# Nanobody design against a molybdate-binding protein

The target is the molybdate ABC transporter substrate-binding protein from Bacillaceae.

Target sequence: MTKRIWILITILLLVTGCSPKDQDKVTLTISAAASLKDSMMEVKKDFEKQHPGIQIVFNFGGTGALRKQVEQGAPSDVFLSASKKDYERLIDRGLIDSTLGGSFLTNRLVIIAPESSSDPSLDALSHSKDKLAIGNPAFVPAGNYAKQALMGMDKWDAVKDQLVLAKDVRGVLTLVENQSVSLGIVYASDLTASKKVKSIQSISSSYHSKIGYYAGVLQNSKHPKEAAVFYKFVISDKRKETFEKFGFTKG

Starting nanobody (both chains are numbered sequentially): QVQLQESGGGLVQAGGSLRLSCAASGGTISKYDVGWFRQAPGKEREFVAASFSGKPIRYYADSVRGRFTISRDNAKNTVYLEMNSLKPEDTAVYYCAADRDLDDEFTQPSAYNFWGQGTQVTVSS

Structure prediction before any mutation:
């Protein structure tokens, strides 16, 4: 009876004391633009499989709010920005090491139509009563890029009186899904949010300013080696396939 | 780091033309996106035109589209603003500004880290 109790106590102590994985596991906090959520969840899955000693936890949000949190001293290891301005402010404040940071993704504009549409085109739209939905160029970034592209393609004057201005990308998608307009312009990455629309044309990046995404290791990280490992994983050529699946382009 | 110097300002009568130059030194202008801005007395600095490194697109504020042309001469390390059909409301100090990899906020002065000192354009009626 006493030997069995000692063996059970010894085995129990060894089991609790011999599981150092949870005690040794490093948790990285990644402050990331909400637009990167779906792609980064897949990157997390792949990363943790290859690095079982490191756990990734995201703080998703608007990049401006995330930047302010980092400036206020919130613990964070890597910053993933959809804003050049917010990324560069952290550089200027000495909060990102520029040797472990930079642009890592771009996006593309696409012209979309309802999935049911037969033979849609931008050229045909100007000869009809049909409408084109874009985000409002004044305050929707994708709408600003769409205006640039239409001007660069010499189409703006032909279509400007046929525009429907939406307050956000969801509004553009809804108008196209419901066939309230015949065409819309969104990011390629926005297509993952709908199965009721199709891309009919990709717009060359030569027709607009850069649609850029930025990554950087935060100087105040308590895990700088692990943060650098994750950063290099995110920017690697192998992750290009993951980001392209979600409509981004490396660069 | 790049330094910018505007020139070519002056007094011109309404309907006239001027060409402004933005000469770069300490850097290669072909690697930069370039914006022209202007500031009238008592007003905020406003966007005029932009040209993007390695891209054919030229973007203009609605108030100048069709009258102004931005162009580059990379061999002279210079960007130009050709201003035609000038109006009294075009009177301002004109600035060139540069940065790399500008995004959709290229019409905001805060998007640019490098600025020229400005050149005065005065359009008389």

All structures and outcomes here come from computation, and no affinity has been measured.

## CDR3 residues 103 to 105

The first variant carries E105F in the nanobody's CDR3 and is predicted to bind worse than the starting design. Binder E105 forms a salt bridge with K85, on a target helix. Phenylalanine has no charge to offer that lysine, and the modelled complex no longer settles into a reliable arrangement. Losing the charge pair is a plausible cause. The starting design remains the current lead.

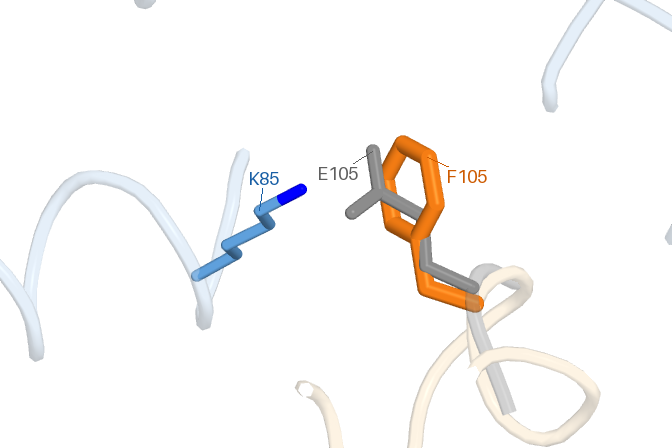
E105F beside target K85, with the old side chain in gray, the new one in orange and target residues in blue. Here and below, any dashes link polar atoms that lie close in one sampled model; a bond that most other predictions lack is treated as absent in the text.

With D103R, also in CDR3, predicted affinity falls sharply. Binder D103 uses its backbone to hydrogen-bond with target S209, in a region flanked by the target lysines K84 and K210. The variant cannot be placed on the target with confidence, so its contacts are unknown. A long, positive arginine may be both too large and wrongly charged for this setting. The mutation is dropped.

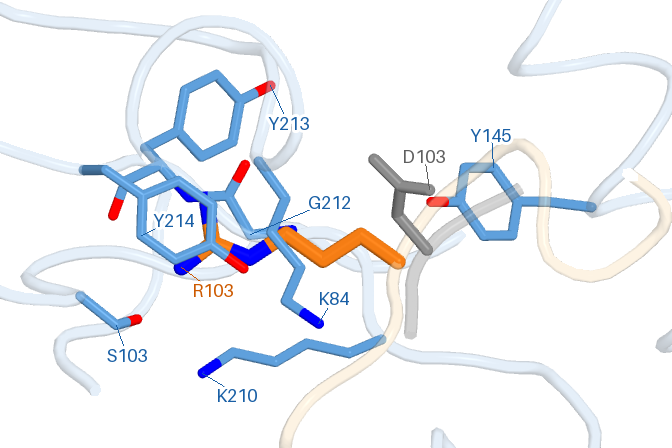
D103R laid onto the earlier design's pose, near target K84, Y145, K210 and Y214.

The neighboring mutation D104S is predicted to strengthen binding. Binder D104 rests against target P141, N144 and Y145 and makes a backbone hydrogen bond to Y145. Serine keeps all of these, so the contacts alone do not explain the gain. One possibility is that the aspartate, which has no salt bridge, pays a price for shedding water at the interface, whereas a small neutral side chain fills the same place more cheaply. This variant becomes the current lead.

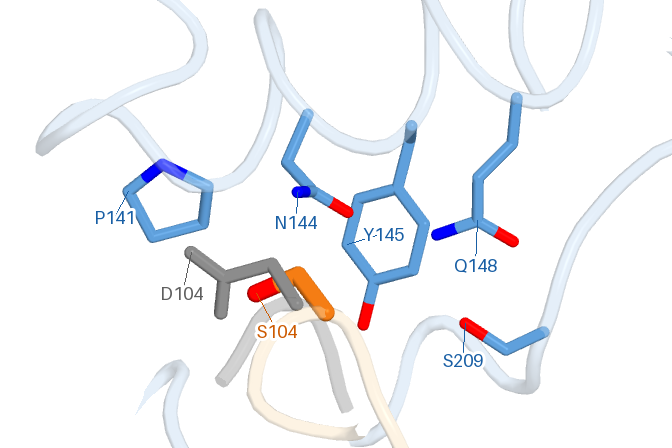
D104S with target P141, N144, Y145, Q148 and S209.

## CDR2 and CDR3 around the target's 205–210 segment and K84

K55N, in CDR2, is expected to give a much weaker binder than the current lead. Binder K55 hydrogen-bonds to the backbone of target S205 and H208 and lies against S206, where a helix gives way to a loop. A lysine's amino group suits the exposed carbonyl oxygens typical of a helix end. Asparagine is shorter and neutral, so it probably cannot do the same job, and the variant has no dependable binding pose. K55 stays.

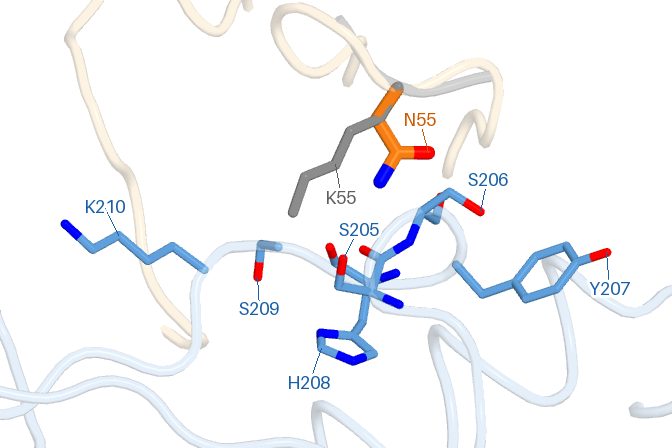
K55N laid onto the earlier design's pose, alongside target residues S205 to K210.

Predicted affinity also falls with R100S in CDR3. Binder R100 hydrogen-bonds to target K84 through its backbone, and serine preserves that bond. The contacts therefore give no reason for the loss. The arginine side chain may matter indirectly, perhaps by supporting the shape of the loop, and it is retained.

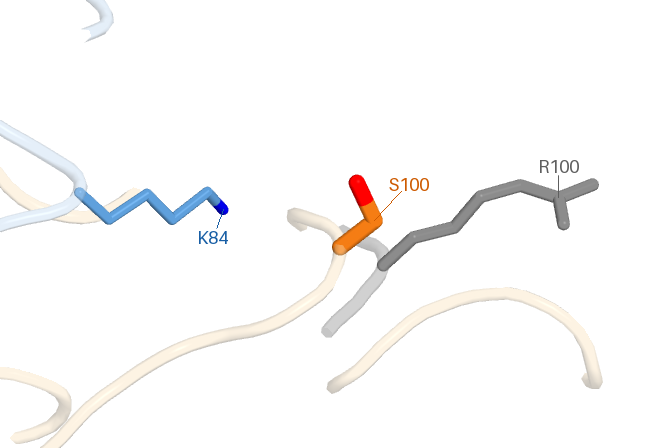
R100S next to target K84.

The CDR2 mutation I57F is predicted to be helpful. Binder I57 touches target Q148 and Y207, whereas phenylalanine gives up Q148 and sits against Y207 and H208. Elsewhere, binder F106 gains a contact with target S209. A flat, nonpolar ring plausibly fits this stretch of the target better than a branched aliphatic chain does. The current lead now carries both D104S and I57F.

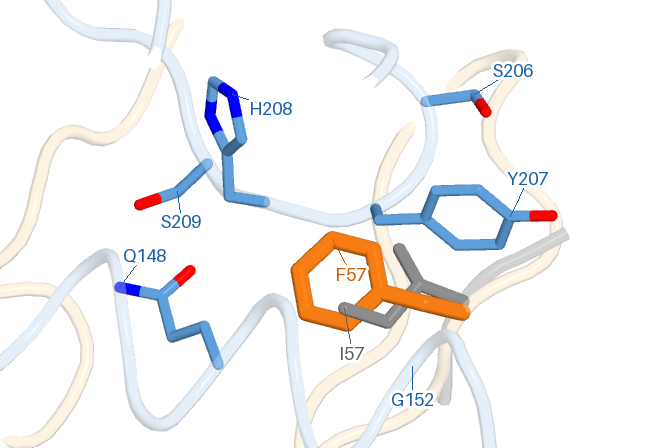
I57F among target Q148, G152, S206, Y207, H208 and S209.

D103Y in CDR3 is predicted to weaken binding greatly. In the current lead, binder D103 hydrogen-bonds to the backbone of target K84, as well as making its own backbone bond to S209. Tyrosine keeps the S209 bond and leans on target K84 and K210, but the bond to the K84 backbone disappears. Binder F57 gains a contact with S209, and binder D99 is no longer close to the like-charged target E88. These apparent benefits do not rescue the variant, which suggests that the compact, hydrogen-bonding aspartate is worth more than added surface. The lead is unchanged.

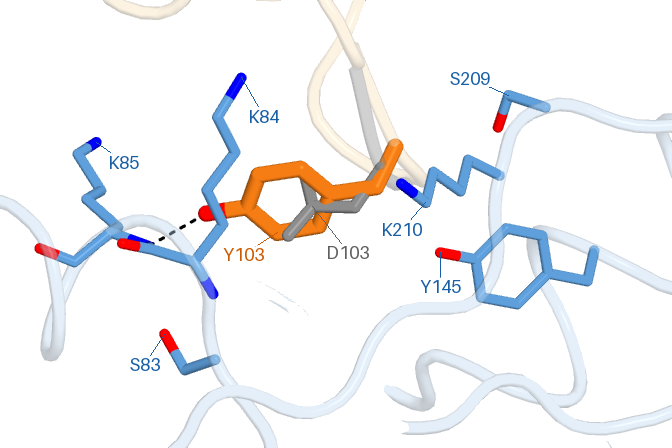
D103Y with target S83, K84, K85, Y145, S209 and K210.

For D99T, another CDR3 mutation, the prediction is much worse binding. Binder D99 forms a salt bridge with target K84, although it also lies near the negative E88. Threonine removes both the attraction and the repulsion and makes no lasting contact with the target. Binder D101 picks up a backbone hydrogen bond to K84, while F106 loses its contact with target S209. The salt bridge appears to outweigh the cost of sitting near E88, and D99 is kept.

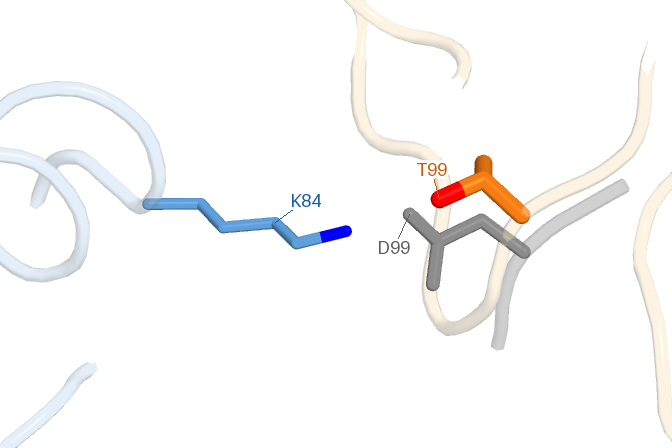
D99T beside target K84.

## Binder residues facing the target helices

Y59R, in CDR2, is predicted to be very harmful. Binder Y59 lies against Q148 and M151 on a target helix, where its ring can cover the methionine's nonpolar side chain. Arginine replaces that ring with a flexible, charged group, and no trustworthy pose emerges. Poorer packing is a likely contributor, and the nearby target K147 may also disfavor a positive charge. The current lead keeps its tyrosine.

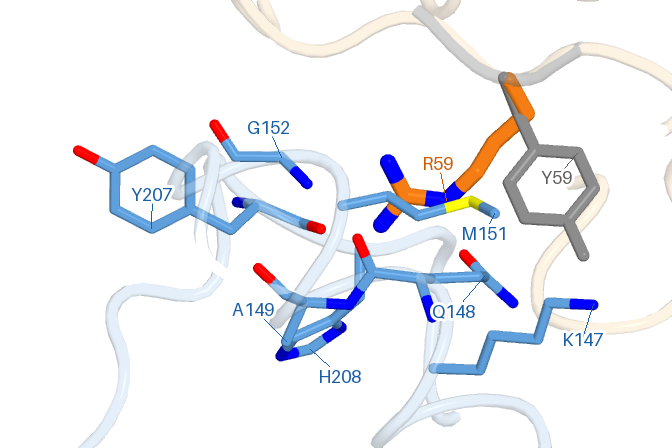
Y59R laid onto the earlier design's pose, near target K147, Q148, M151, G152 and Y207.

Back in CDR3, the D103F variant is expected to be a far weaker binder. Phenylalanine touches target K84, K210, G212 and Y214 and retains the backbone bond to S209, but it cannot replace the aspartate's hydrogen bond to the K84 backbone. Binder K55 also loses contact with target S206, and the salt bridge from binder E105 to target K85 breaks. Arginine, tyrosine and phenylalanine all enlarge this position and remove its negative charge, so either change could be responsible. D103 remains in place.

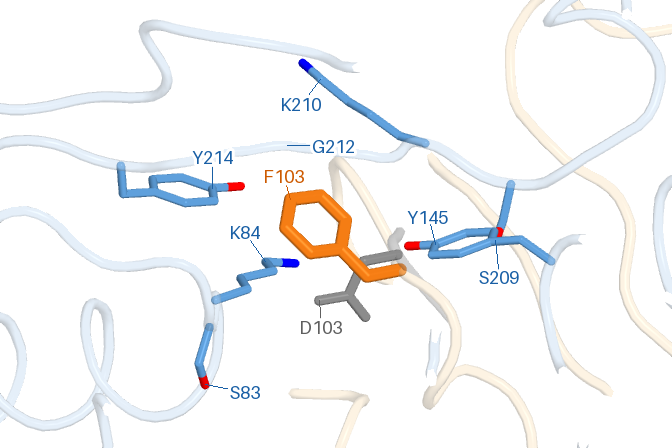
D103F with target K84, Y145, S209, K210, G212 and Y214.

D99V likewise brings a large drop in predicted affinity. Valine only grazes target K84, where the binder's aspartate makes a salt bridge, and binder D101 again gains a backbone hydrogen bond to that lysine. Threonine and valine have similar shapes but differ in polarity, and neither substitutes for aspartate. The missing negative charge is the simplest shared explanation. The current lead stands.

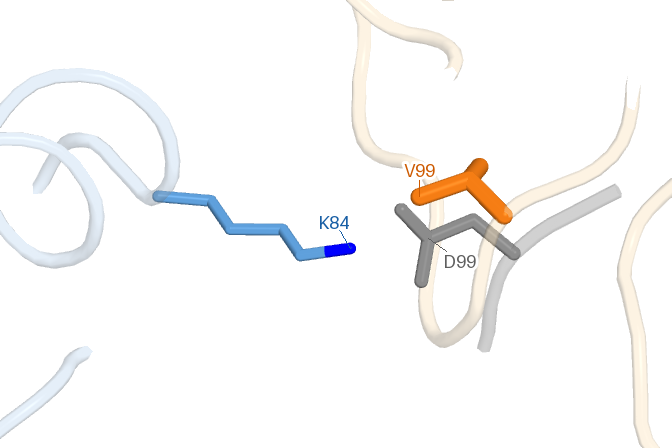
D99V beside target K84.

## The binder loops along target residues 205 to 210

L102T, in CDR3, is predicted to bind much worse. Binder L102 forms a backbone-to-backbone hydrogen bond with target K210. Threonine could in principle make the same bond, yet the variant's position on the target becomes uncertain. The leucine side chain may help hold CDR3 in the shape that presents this backbone, though the contacts cannot establish that. The mutation is not carried forward.

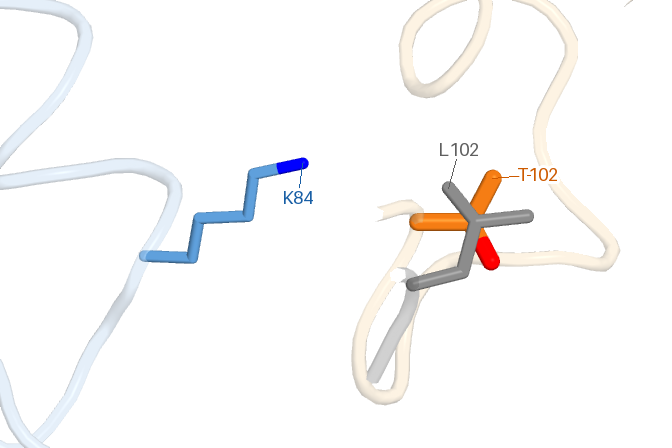
L102T shown with target K84.

In CDR2, K55S is predicted to weaken binding substantially. Serine just brushes target S205, and the lysine's hydrogen bonds to the backbone of S205 and H208 are gone, along with its S206 contact. Binder F57 gains contacts with target S206 and S209, binder D101 gains a backbone bond to target K84, and binder R65 is no longer near the like-charged target K160. However, binder D101 and L102 lose their interactions with target K210, so the disturbance reaches CDR3. Together with K55N, this suggests that position 55 needs the reach of lysine, its charge, or both. K55 is retained.

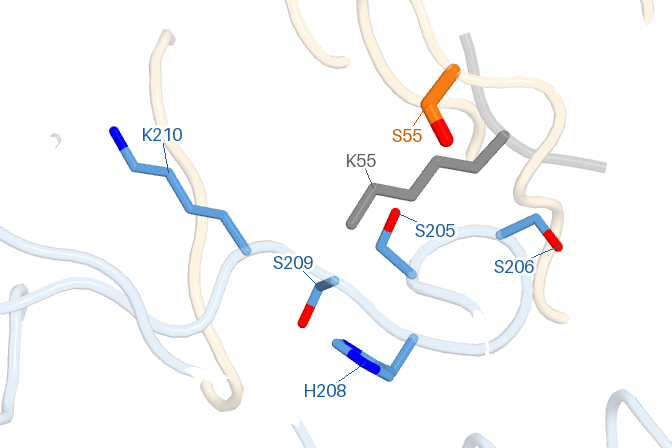
K55S with target S205, S206, H208, S209 and K210.

The CDR3 mutation L102F also lowers predicted affinity steeply. Here the backbone hydrogen bond to target K210 survives, and the changes appear in the neighbors. Binder D99 loses its salt bridge with target K84, while binder D101 stops touching K210 and gains a backbone bond to K84. The larger ring seems to rearrange the loop at the expense of a useful charge pair. The lead keeps L102.

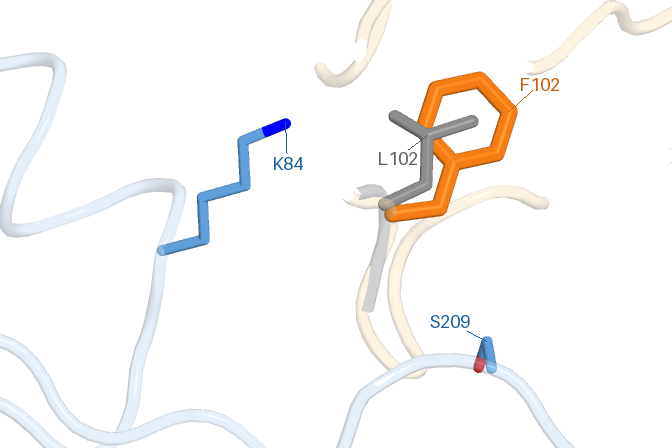
L102F near target K84 and S209.

A smaller side chain at the same position, L102S, is predicted to be very harmful too. Leucine's backbone bond to target K210 cannot be assessed in this variant, because the complex has no well-defined pose. Small polar residues and a large aromatic one all fare badly, which is consistent with CDR3 depending on leucine's particular size and nonpolar shape. The current lead is unchanged.

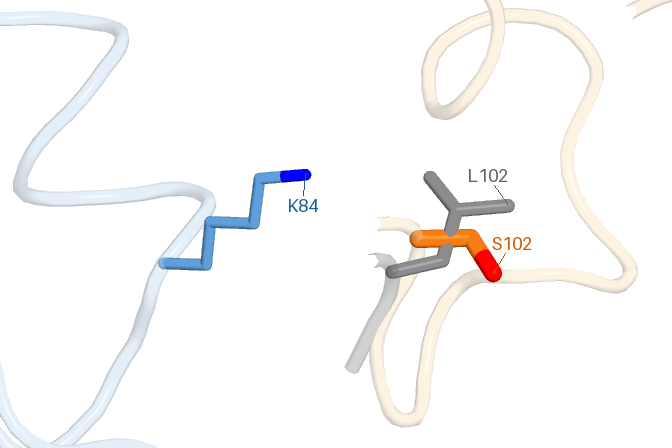
L102S shown with target K84.

R100D, in CDR3, is expected to make a much weaker binder. Aspartate keeps arginine's backbone hydrogen bond to target K84, and binder D101 gains one as well. However, the salt bridge between binder D99 and K84 is lost, as is the contact of binder S104 with target N144. The mutation places aspartates at 99, 100 and 101 in a row, and their mutual repulsion may distort the loop. That would fit a larger loss for reversing the charge than for simply removing it with serine. R100 stays.

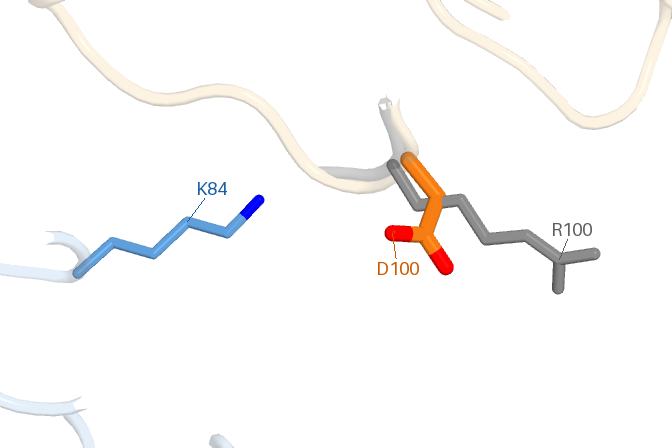
R100D next to target K84.

With F57Y in CDR2, predicted binding is far worse. Binder F57 sits against target Y207 and H208, but tyrosine loses both and touches G152 instead. Binder P56 also loses its contact with target S206. The only chemical difference is a hydroxyl group, which may find no room or no hydrogen-bond partner in the original position and so displace the ring. Phenylalanine is kept.

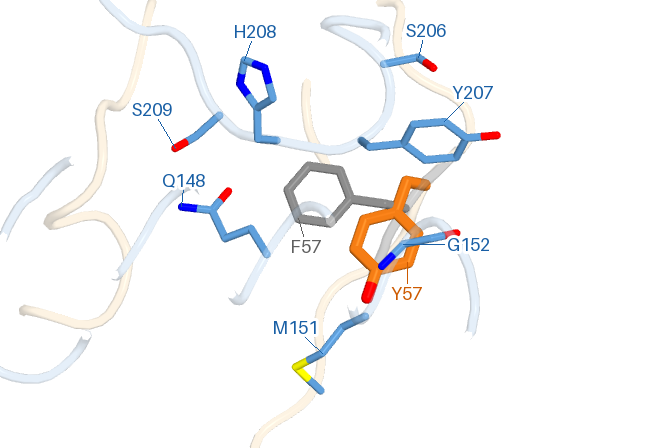
F57Y among target Q148, M151, G152, S206, Y207 and H208.

## The complete interface

The best design overall carries D104S and I57F and is predicted to bind far better than the starting nanobody. Its modelled interface is only moderately confident.

Final sequence: QVQLQESGGGLVQAGGSLRLSCAASGGTISKYDVGWFRQAPGKEREFVAASFSGKPFRYYADSVRGRFTISRDNAKNTVYLEMNSLKPEDTAVYYCAADRDLDSEFTQPSAYNFWGQGTQVTVSS

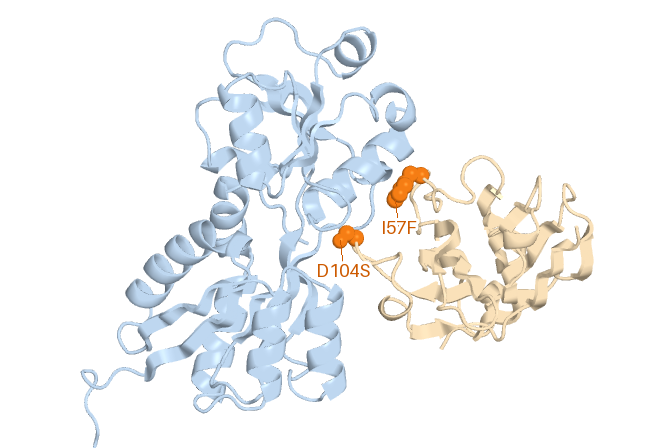
The whole final complex, with the target in pale blue, the binder in pale orange and the side chains changed by I57F and D104S as orange spheres.

The predictions favor a binder that grips the target's 205–210 segment with both CDR2 and CDR3. In CDR2, they favor a long, positive lysine at 55 to reach the backbone of target S205 and H208, phenylalanine at 57 against Y207 and H208, and tyrosine at 59 over Q148 and M151. Binder F52, P56, R65, D101 and F106 also touch the target, but they were never varied, so their preferences are unknown.

In CDR3, the predictions favor acidic residues where they have a partner: binder D99 with target K84, E105 with K85, and D103 with the K84 backbone. At 104, against target N144 and Y145, small neutral serine is preferred to aspartate. R100 and L102 meet the target through their backbones, yet every replacement tried is predicted to weaken binding, perhaps because their side chains shape the loop.

The changes to avoid, on these predictions, are shortening K55, adding a hydroxyl to F57, putting arginine at 59, removing the charge at 99 or 105, replacing R100 or L102, and placing a bulky residue at 103. Extra contacts are a poor guide here when they come at the cost of an existing salt bridge or hydrogen bond.